# Reshaping a nanobody against ribosomal protein bL21

An aspartate on a loop of the target stood out in this site, with an arginine, a histidine and a tyrosine of the starting nanobody gathered around it. The target was the large ribosomal subunit protein bL21 from Katanobacteria, possibly just one domain of it.

Target sequence: MEYAVLQINEKQYIVEKDKEYKVDKLHSMEGEILTFDSVLLYVNGETVEIGKPFANLSINATVVKHARSPKVVGMVYKAKGHRRSYGHRQDYTVLKVTDFTHTT

Starting nanobody (VHH): QVQLVESGGGLVQAGGSLRLSCAASGRTSDIRDVGWFRQAPGKERESVAAINWVVGRTHYADSVKGRFTISRDNSKNTVYLQMNSLKPEDTAVYYCAARTNYGGYSLGEYDYWGQGTQVTVSS

Predicted structure:
Amino acid sequence: MEYAVLQINEKQYIVEKDKEYKVDKLHSMEGEILTFDSVLLYVNGETVEIGKPFANLSINATVVKHARSPKVVGMVYKAKGHRRSYGHRQDYTVLKVTDFTHTT
Amino acid sequence: QVQLVESGGGLVQAGGSLRLSCAASGRTSDIRDVGWFRQAPGKERESVAAINWVVGRTHYADSVKGRFTISRDNSKNTVYLQMNSLKPEDTAVYYCAARTNYGGYSLGEYDYWGQGTQVTVSS
């Protein structure tokens, strides 16, 4: 099993090749290929590379889309006035992780 | 929090070379990476090169690979862009940019920008 721990802003994501992930909103364009250096851990079978502070690996990902979390209809109907949690939908970006590239 | 000042632009003939500098000041310990971007007249700003402040890894746009080299002087909080074999299509205002978060190398992810330096390459 091949995976890595990628830090984006203040959050960490466990990622695998060819999979999509929701991350907090980025400002890159849809379709753009991003390269990330902030890899804290890399695992491939028996191989474990712990970052010091980062592993010798870059991760490429494609920006698939930007979206907002859907408004929950049940939460709207049950609201009896003002609720702050309903006014704060989360913006997110979907990334498709495409490649792990070892660096020297 | 972070201030960036570019220098080294000017007029040069095609085939010539220039070296741009980006001096960082302020809370420079917060910098995670620095990139060079450029904007030609009538075009959108595009990435040119970037250097990871922590591990020194470099990234280049395909259009400049083999011609441009980004580097950092660790003692001076300064990033350089050595531009060789310049072409008229390299004519643009060049900006350095920095960010203090972890992320991907993309125009939209940079928070701090210099004022820019003009590079003009004559045929």
């Amino acid at each position: 099993m091949e995976y890595a721990v990628l830090q984006i802003n203040e959050k960490q994501y466990i990622v695998e090749k060819d999979k999509e992930y929701k991350v907090d909103k980025l400002h890159s364009m849809e379709g753009e290929i991003l390269t990330f250096d902030s890899v804290l851990l890399y695992v491939n079978g028996e191989t474990v590379e712990i970052g010091k502070p980062f592993a010798n690996l870059s991760i490429n990902a494609t920006v698939v889309k930007h979206a907002r979390s859907p408004k929950v209809v049940g939460m709207v109907y049950k609201a009896k006035g003002h609720r702050r949690s309903y006014g704060h939908r989360q913006d997110y970006t979907v990334l498709k992780v495409t490649d792990f590239t070892h660096t020297t | 929090q972070v201030q960036l000042v570019e220098s080294g632009g000017g007029l040069v003939q095609a085939g010539g070379s220039l070296r741009l500098s980006c001096a960082a000041s302020g809370r420079t310990s917060d910098i995670r990476d620095v990139g060079w971007f450029r904007q030609a007249p009538g075009k959108e700003r595009e990435s040119v090169a970037a250097i990871n402040w922590v591990v020194g890894r470099t990234h280049y746009a395909d259009s400049v690979k083999g011609r441009f080299t980004i580097s950092r002087d660790n003692s001076k909080n300064t990033v350089y862009l050595q531009m060789n074999s310049l072409k008229p299509e390299d004519t643009a205002v060049y900006y350095c940019a920095a960010r203090t978060n972890y992320g991907g190398y993309s125009l939209g992810e940079y928070d701090y920008w210099g004022q820019g330096t003009q590079v003009t390459v004559s045929s």

All structures here, and all gains, losses and ties in binding, were computed rather than measured. Numbering is sequential along each chain and follows no antibody scheme. Each round changed the template, the best design up to that point, and was compared with it.

## Round 1: R57A

Binder R57, in CDR2, formed a salt bridge with that aspartate, target D37, and hydrogen-bonded to target T103, packing against both. In the R57A variant, the predicted hold on the target was weaker, and the change was dropped. No reliable pose emerged. Alanine has neither the reach nor the charge for those bonds, which probably explains the loss.

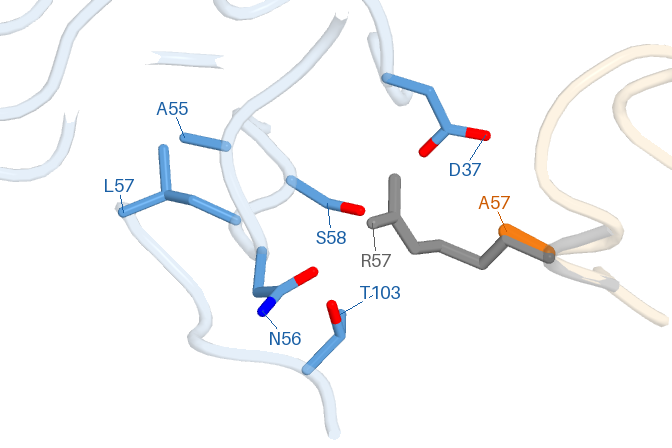
R57A laid onto the template's pose near target D37, N56 and T103, with the old side chain gray, the new one orange and target residues blue. Each close-up shows one of several predicted models, with close polar atoms joined by dashes; the text follows the consensus of the predictions, so the two can differ.

## Round 2: V54D/Y102A/G103E

In CDR2, V54 rested on target P53 and F54. In CDR3, Y102 lay against target Q7, S38 and F54 and made a backbone hydrogen bond with N9, while G103 grazed target T35, F36 and S38. Once these changes were in, expected affinity was lower, and the template stayed. The complex could not be placed with confidence. Removing a ring and putting a charge beside a nonpolar patch could both have hurt, but the changes were not separated.

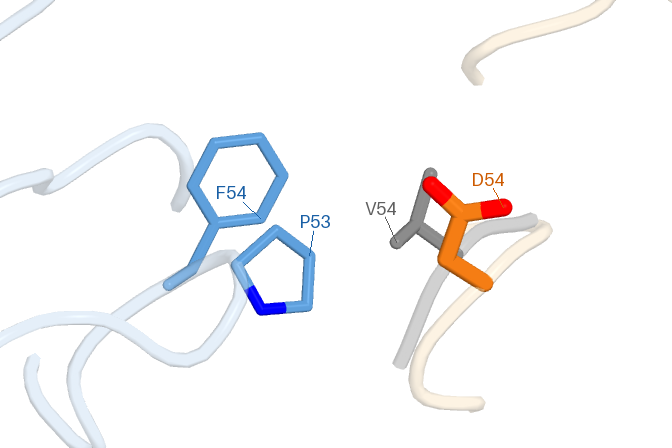
V54D laid onto the template's pose beside target P53 and F54.

## Round 3: R57Q/G104S/G108N

Binder R57 bridged target D37 and T103. In CDR3, G104 brushed target L34, T35 and F36, and G108 brushed H27. For this variant, predicted binding was lower, with no dependable pose, and it was discarded. Glutamine cannot form a salt bridge, although either glycine replacement might also have disturbed the loop.

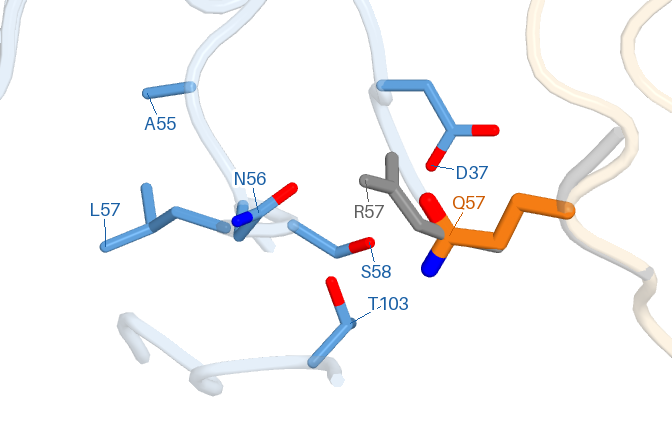
R57Q laid onto the template's pose near target D37, N56 and T103.

## Round 4: S106N

S106, in CDR3, hydrogen-bonded to target S28 and E32. Scored against the template, the variant's modelled binding was judged worse, so serine stayed. The pose was uncertain. Asparagine can also make hydrogen bonds, but it may have been too large for the space.

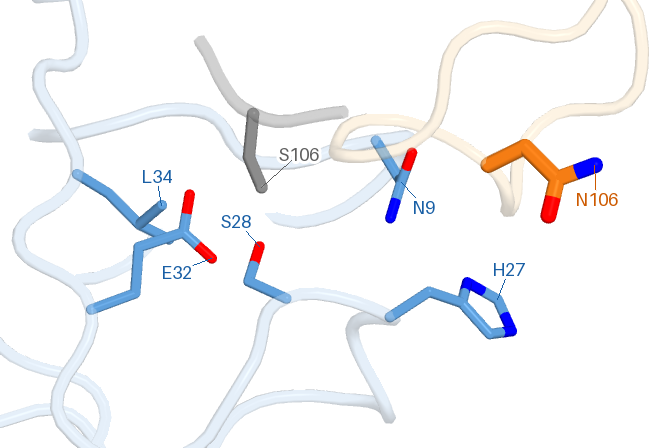
S106N laid onto the template's pose near target S28, E32 and L34.

## Round 5: R57H/Y105S/S106N

Alongside the polar contacts of binder R57 and S106, this round involved Y105 of CDR3. It paired backbone to backbone with target T35, hydrogen-bonded to D37 and packed on both. The variant's computed hold was weaker, and it was set aside without a trustworthy pose. Two partners of target D37 were replaced at once, and S106N had already done poorly alone, so no single cause could be assigned.

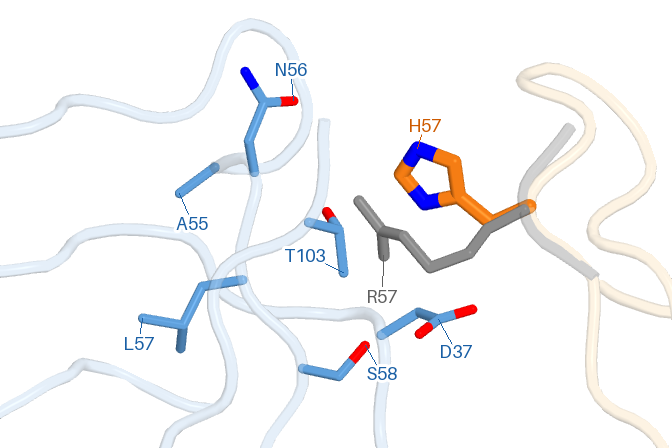
R57H laid onto the template's pose near target D37, N56 and T103.

## Round 6: Y102V/G104F/G108F

Binder Y102 lay on target Q7, S38 and F54, while the two glycines skimmed the L34–F36 strand and H27. With these changes, affinity was predicted to be lower, and none was kept. No convincing pose was found. Losing the ring at 102 or crowding the strand with phenylalanine might have been responsible.

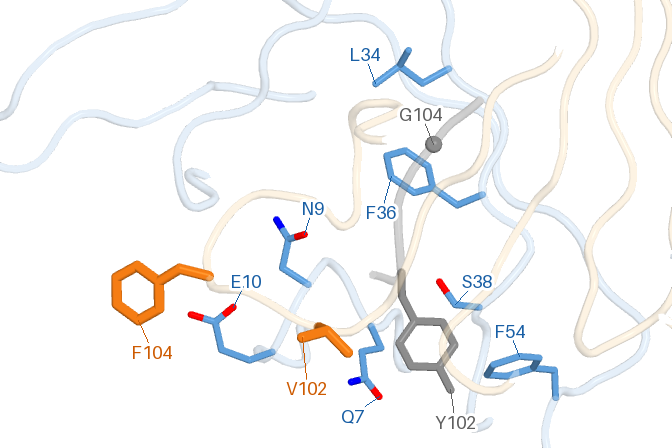
Y102V and G104F laid onto the template's pose among target Q7, L34, F36, S38 and F54.

## Round 7: G108H

Binder G108 made only glancing contact with target H27. For G108H, predicted binding was higher, and the variant became the template. The histidine packed against target H27, S28 and M29, apparently covering loop surface that glycine had left unused.

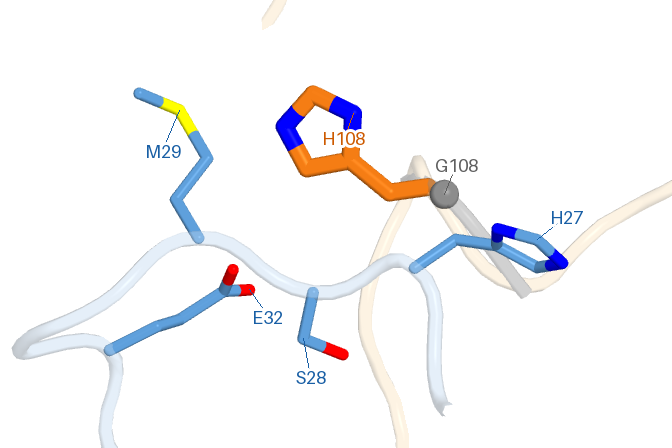
G108H beside target H27, S28 and M29.

## Round 8: R32K

Binder R32, in CDR1, had no lasting contact with the target. Against the template, the variant's computed binding was judged better, and K32 was carried forward. Lysine made no steady contact either, and binder N101 stopped packing on target N9. The contacts did not explain the gain.

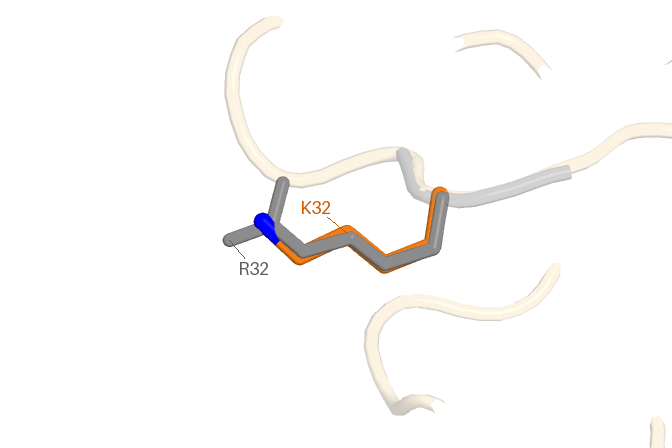
R32K, with no target residue close enough to be drawn.

## Round 9: N101T

N101, in CDR3, by now only grazed target N9. In the N101T variant, the predicted hold was far weaker, and asparagine was retained. No reliable pose was obtained, and so light a contact did not account for so large a drop.

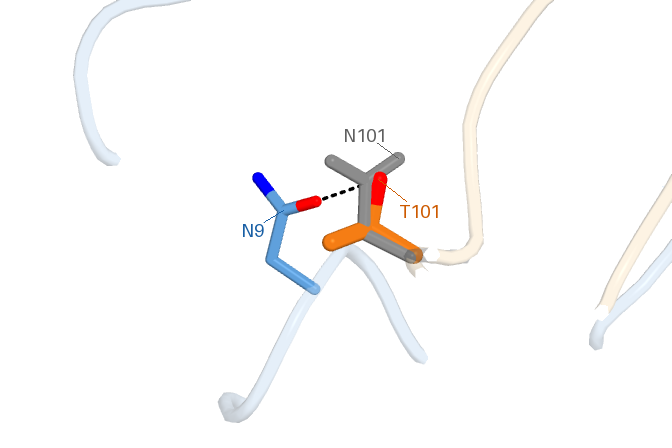
N101T next to target N9.

## Round 10: S106G

Binder S106 still hydrogen-bonded to target S28 and E32. With glycine there, expected affinity was about the same, and the template stood. G106 merely brushed target S28, E32 and L34, and binder E109 no longer packed on L26. The serine's bonds seemed dispensable in this background.

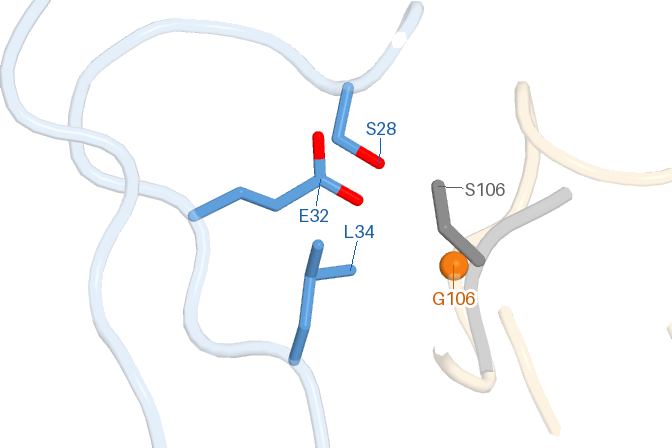
S106G near target S28, E32 and L34.

## Round 11: N101T/Y102F/Y110F

Within CDR3, N101 grazed target N9, Y102 lay on Q7, S38 and F54, and Y110 had no steady partner. For the combination, predicted binding was higher, and all three changes entered the template.

F102 kept the tyrosine's packing and its backbone bond to target N9, suggesting that the hydroxyl was unnecessary. T101 touched N9 lightly, F110 made no steady contact, and binder N52 in CDR2 began to pack on target D37. No one change could be credited. N101T had scored far worse alone, so its effect apparently depended on the accompanying changes.

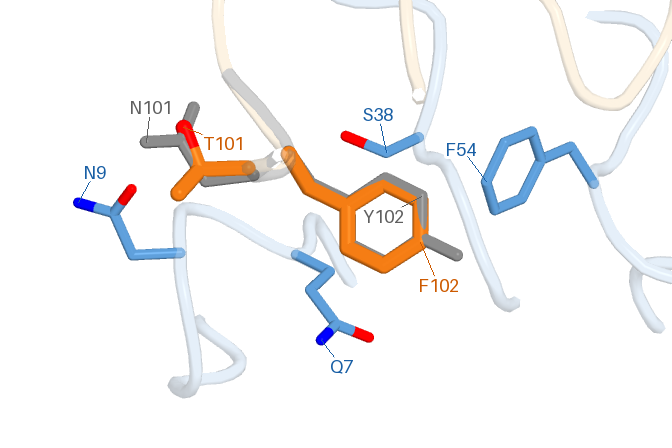
Y102F and N101T with target Q7, N9, S38 and F54.

## Round 12: S106G

In the new template, binder S106 hydrogen-bonded only to target E32. This time the glycine variant's modelled binding was judged worse, and serine stayed. G106 again just brushed target S28, E32 and L34. Binder H108 lost its packing on target M29, while T101 gained a hydrogen bond to N9. Given the earlier tie, the serine's value probably depended on the surrounding loop.

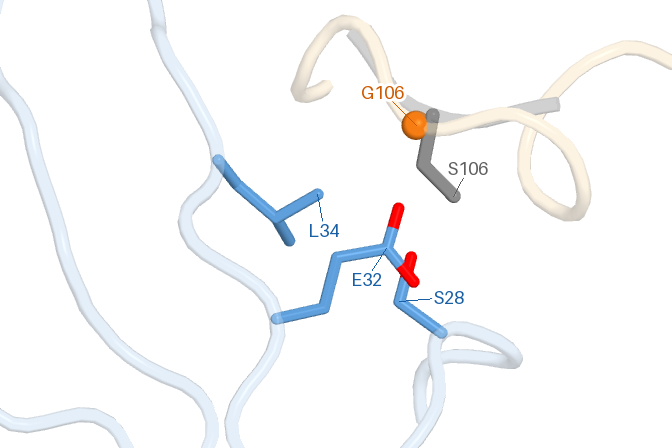
S106G in the updated template, near target S28, E32 and L34.

## Round 13: H59R

H59, in CDR2, hydrogen-bonded to target D37 and packed against it. In the H59R variant, the computed hold was weaker, and the change was rejected. Arginine lay on target T35 instead. Binder N52 also lost its packing on D37, and R57 its bond to target T103. The longer side chain seemed to miss the aspartate despite its complementary charge.

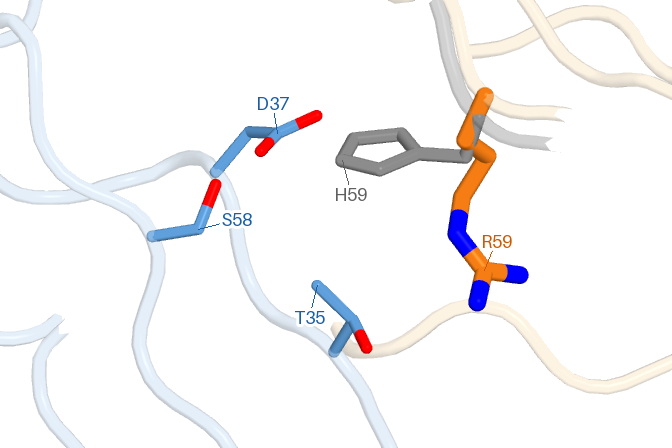
H59R near target T35, D37 and S58.

## Round 14: Y105R

Binder Y105 packed on target T35 and D37, bonding to the backbone of the first and also to the second. Once arginine replaced it, predicted affinity was far lower, so tyrosine remained. R105 kept the T35 contacts but lost those with D37, and binder D33 now sat close to that like charge. The tyrosine's fit against D37 probably mattered more than an added positive charge.

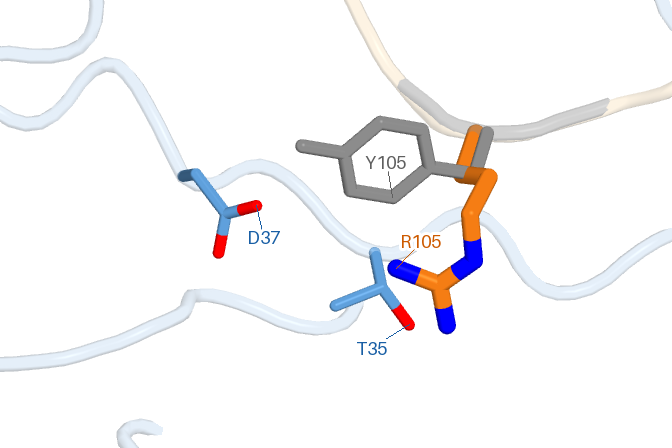
Y105R beside target T35 and D37.

## Round 15: V55W/G104I/S106H

V55, in CDR2, rested on target P53 and F54. Binder G104 skimmed the L34–F36 strand, and S106 bonded to target E32. For this variant, computed binding was far lower, and the template was kept. There was no credible pose. All three changes added bulk, so crowding was plausible, though it could not be located.

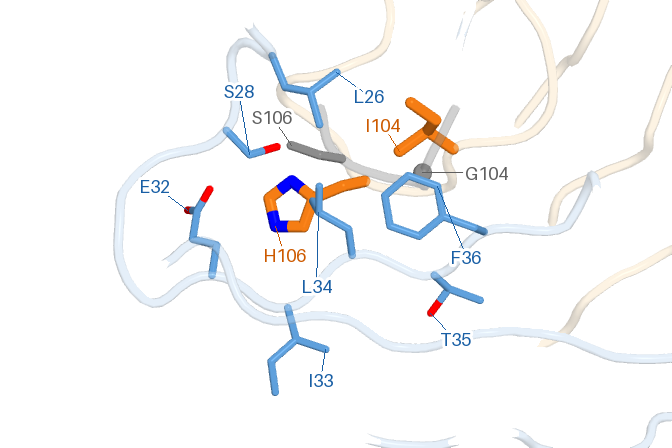
G104I and S106H near target S28, E32, L34, T35 and F36.

## Round 16: D33L

Binder D33, in CDR1, had no steady target contact. Set against the template, the variant's predicted binding was judged better, and it became the new template.

Leucine only grazed target D37, but the interface shifted around it. Binder N52 gained a hydrogen bond to target D37, R57 one to N56, and R99 of CDR3 one to N9. Binder V54 left target P53 and F54, and R57 stopped packing on D37. Removing a negative charge near the target's aspartate was a likely source of the gain.

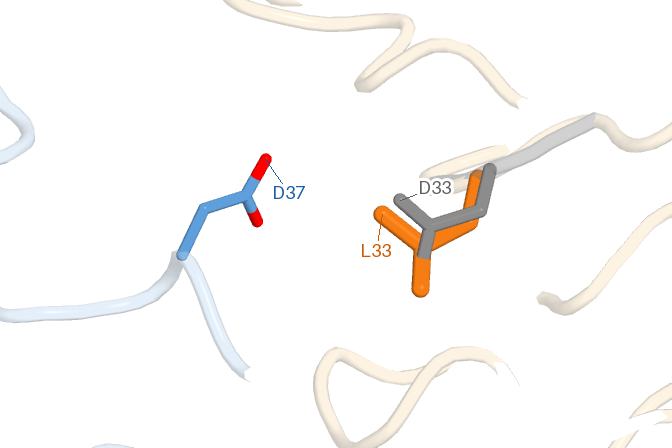
D33L near target D37.

## Round 17: S106T

Binder S106 donated a hydrogen bond to target E32. In the S106T variant, the modelled hold was far weaker, and the change was dropped. Threonine kept the bond and added packing on target E32 and L34, so lost contacts were not the explanation. Its extra methyl may have strained a tight spot, consistent with the poor result for asparagine.

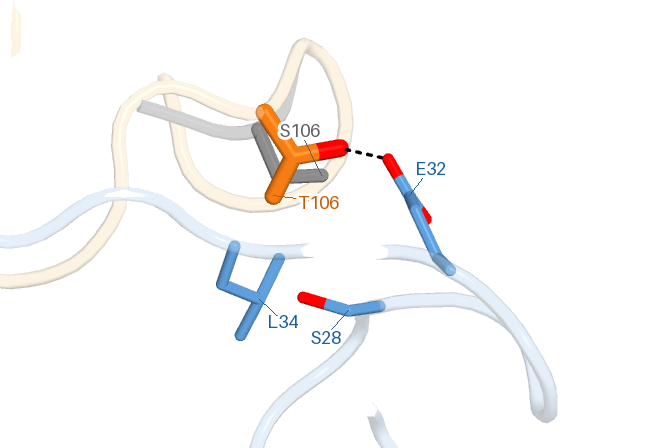
S106T among target S28, E32 and L34.

## Round 18: E109Q

E109, in CDR3, packed on target L26 and H27 and hydrogen-bonded to the backbones of H27 and S28, with a further bond to S28. With glutamine in place, expected affinity was far lower, and glutamate stayed. Q109 held only its packing and backbone bond at H27. A carboxylate accepts hydrogen bonds on both oxygens, and the amide probably could not reproduce that grip.

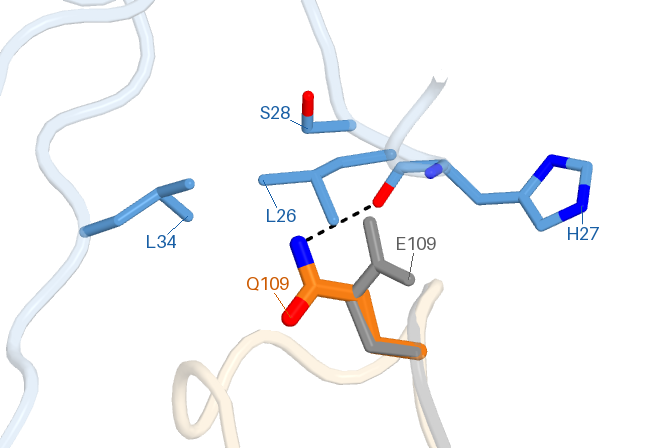
E109Q beside target L26, H27 and S28.

## The resulting design

The best design came from round 16 and carried R32K/D33L/N101T/Y102F/G108H/Y110F. It was predicted to bind far better than the starting nanobody, with a confidently modelled interface.

Final sequence: QVQLVESGGGLVQAGGSLRLSCAASGRTSDIKLVGWFRQAPGKERESVAAINWVVGRTHYADSVKGRFTISRDNSKNTVYLQMNSLKPEDTAVYYCAARTTFGGYSLHEFDYWGQGTQVTVSS

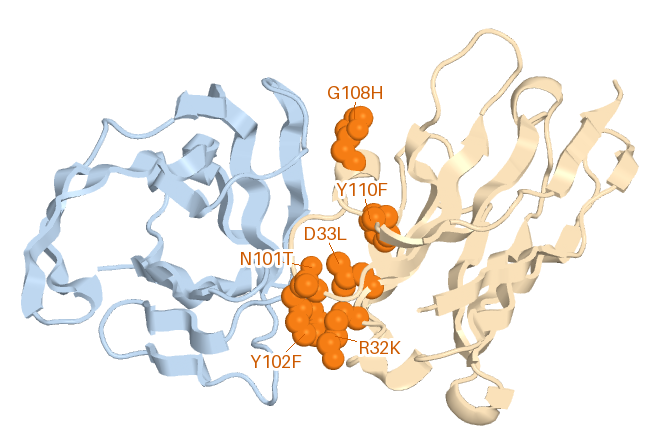
The whole final complex, target pale blue and binder pale orange, with side chains that differ from the start shown as orange spheres.

## What this target wants from a binder

The predictions favored surrounding target D37 with well-placed hydrogen-bond partners, here binder N52, H59 and Y105, with Y105 also pairing with the backbone of target T35. They favored leucine over aspartate at nearby binder position 33, and keeping R57, which ended up bonded to target N56 and T103.

Target F54 was covered by nonpolar side chains, binder V55 and an aromatic ring at 102. Smaller residues at 102 scored worse, though only in combination with other changes. Target N9 took hydrogen bonds from binder R99, T101 and the backbone of F102. Along the target's L26–M29 loop, the predictions favored glutamate at binder 109 and histidine at 108, with a small serine at 106 reaching target E32.

They disfavored arginine at binder 59 or 105, anything larger than serine at 106, and an amide at 109. Every variant that replaced binder G103 or G104 also scored worse, so those glycines appeared safest left alone, although neither was tested singly.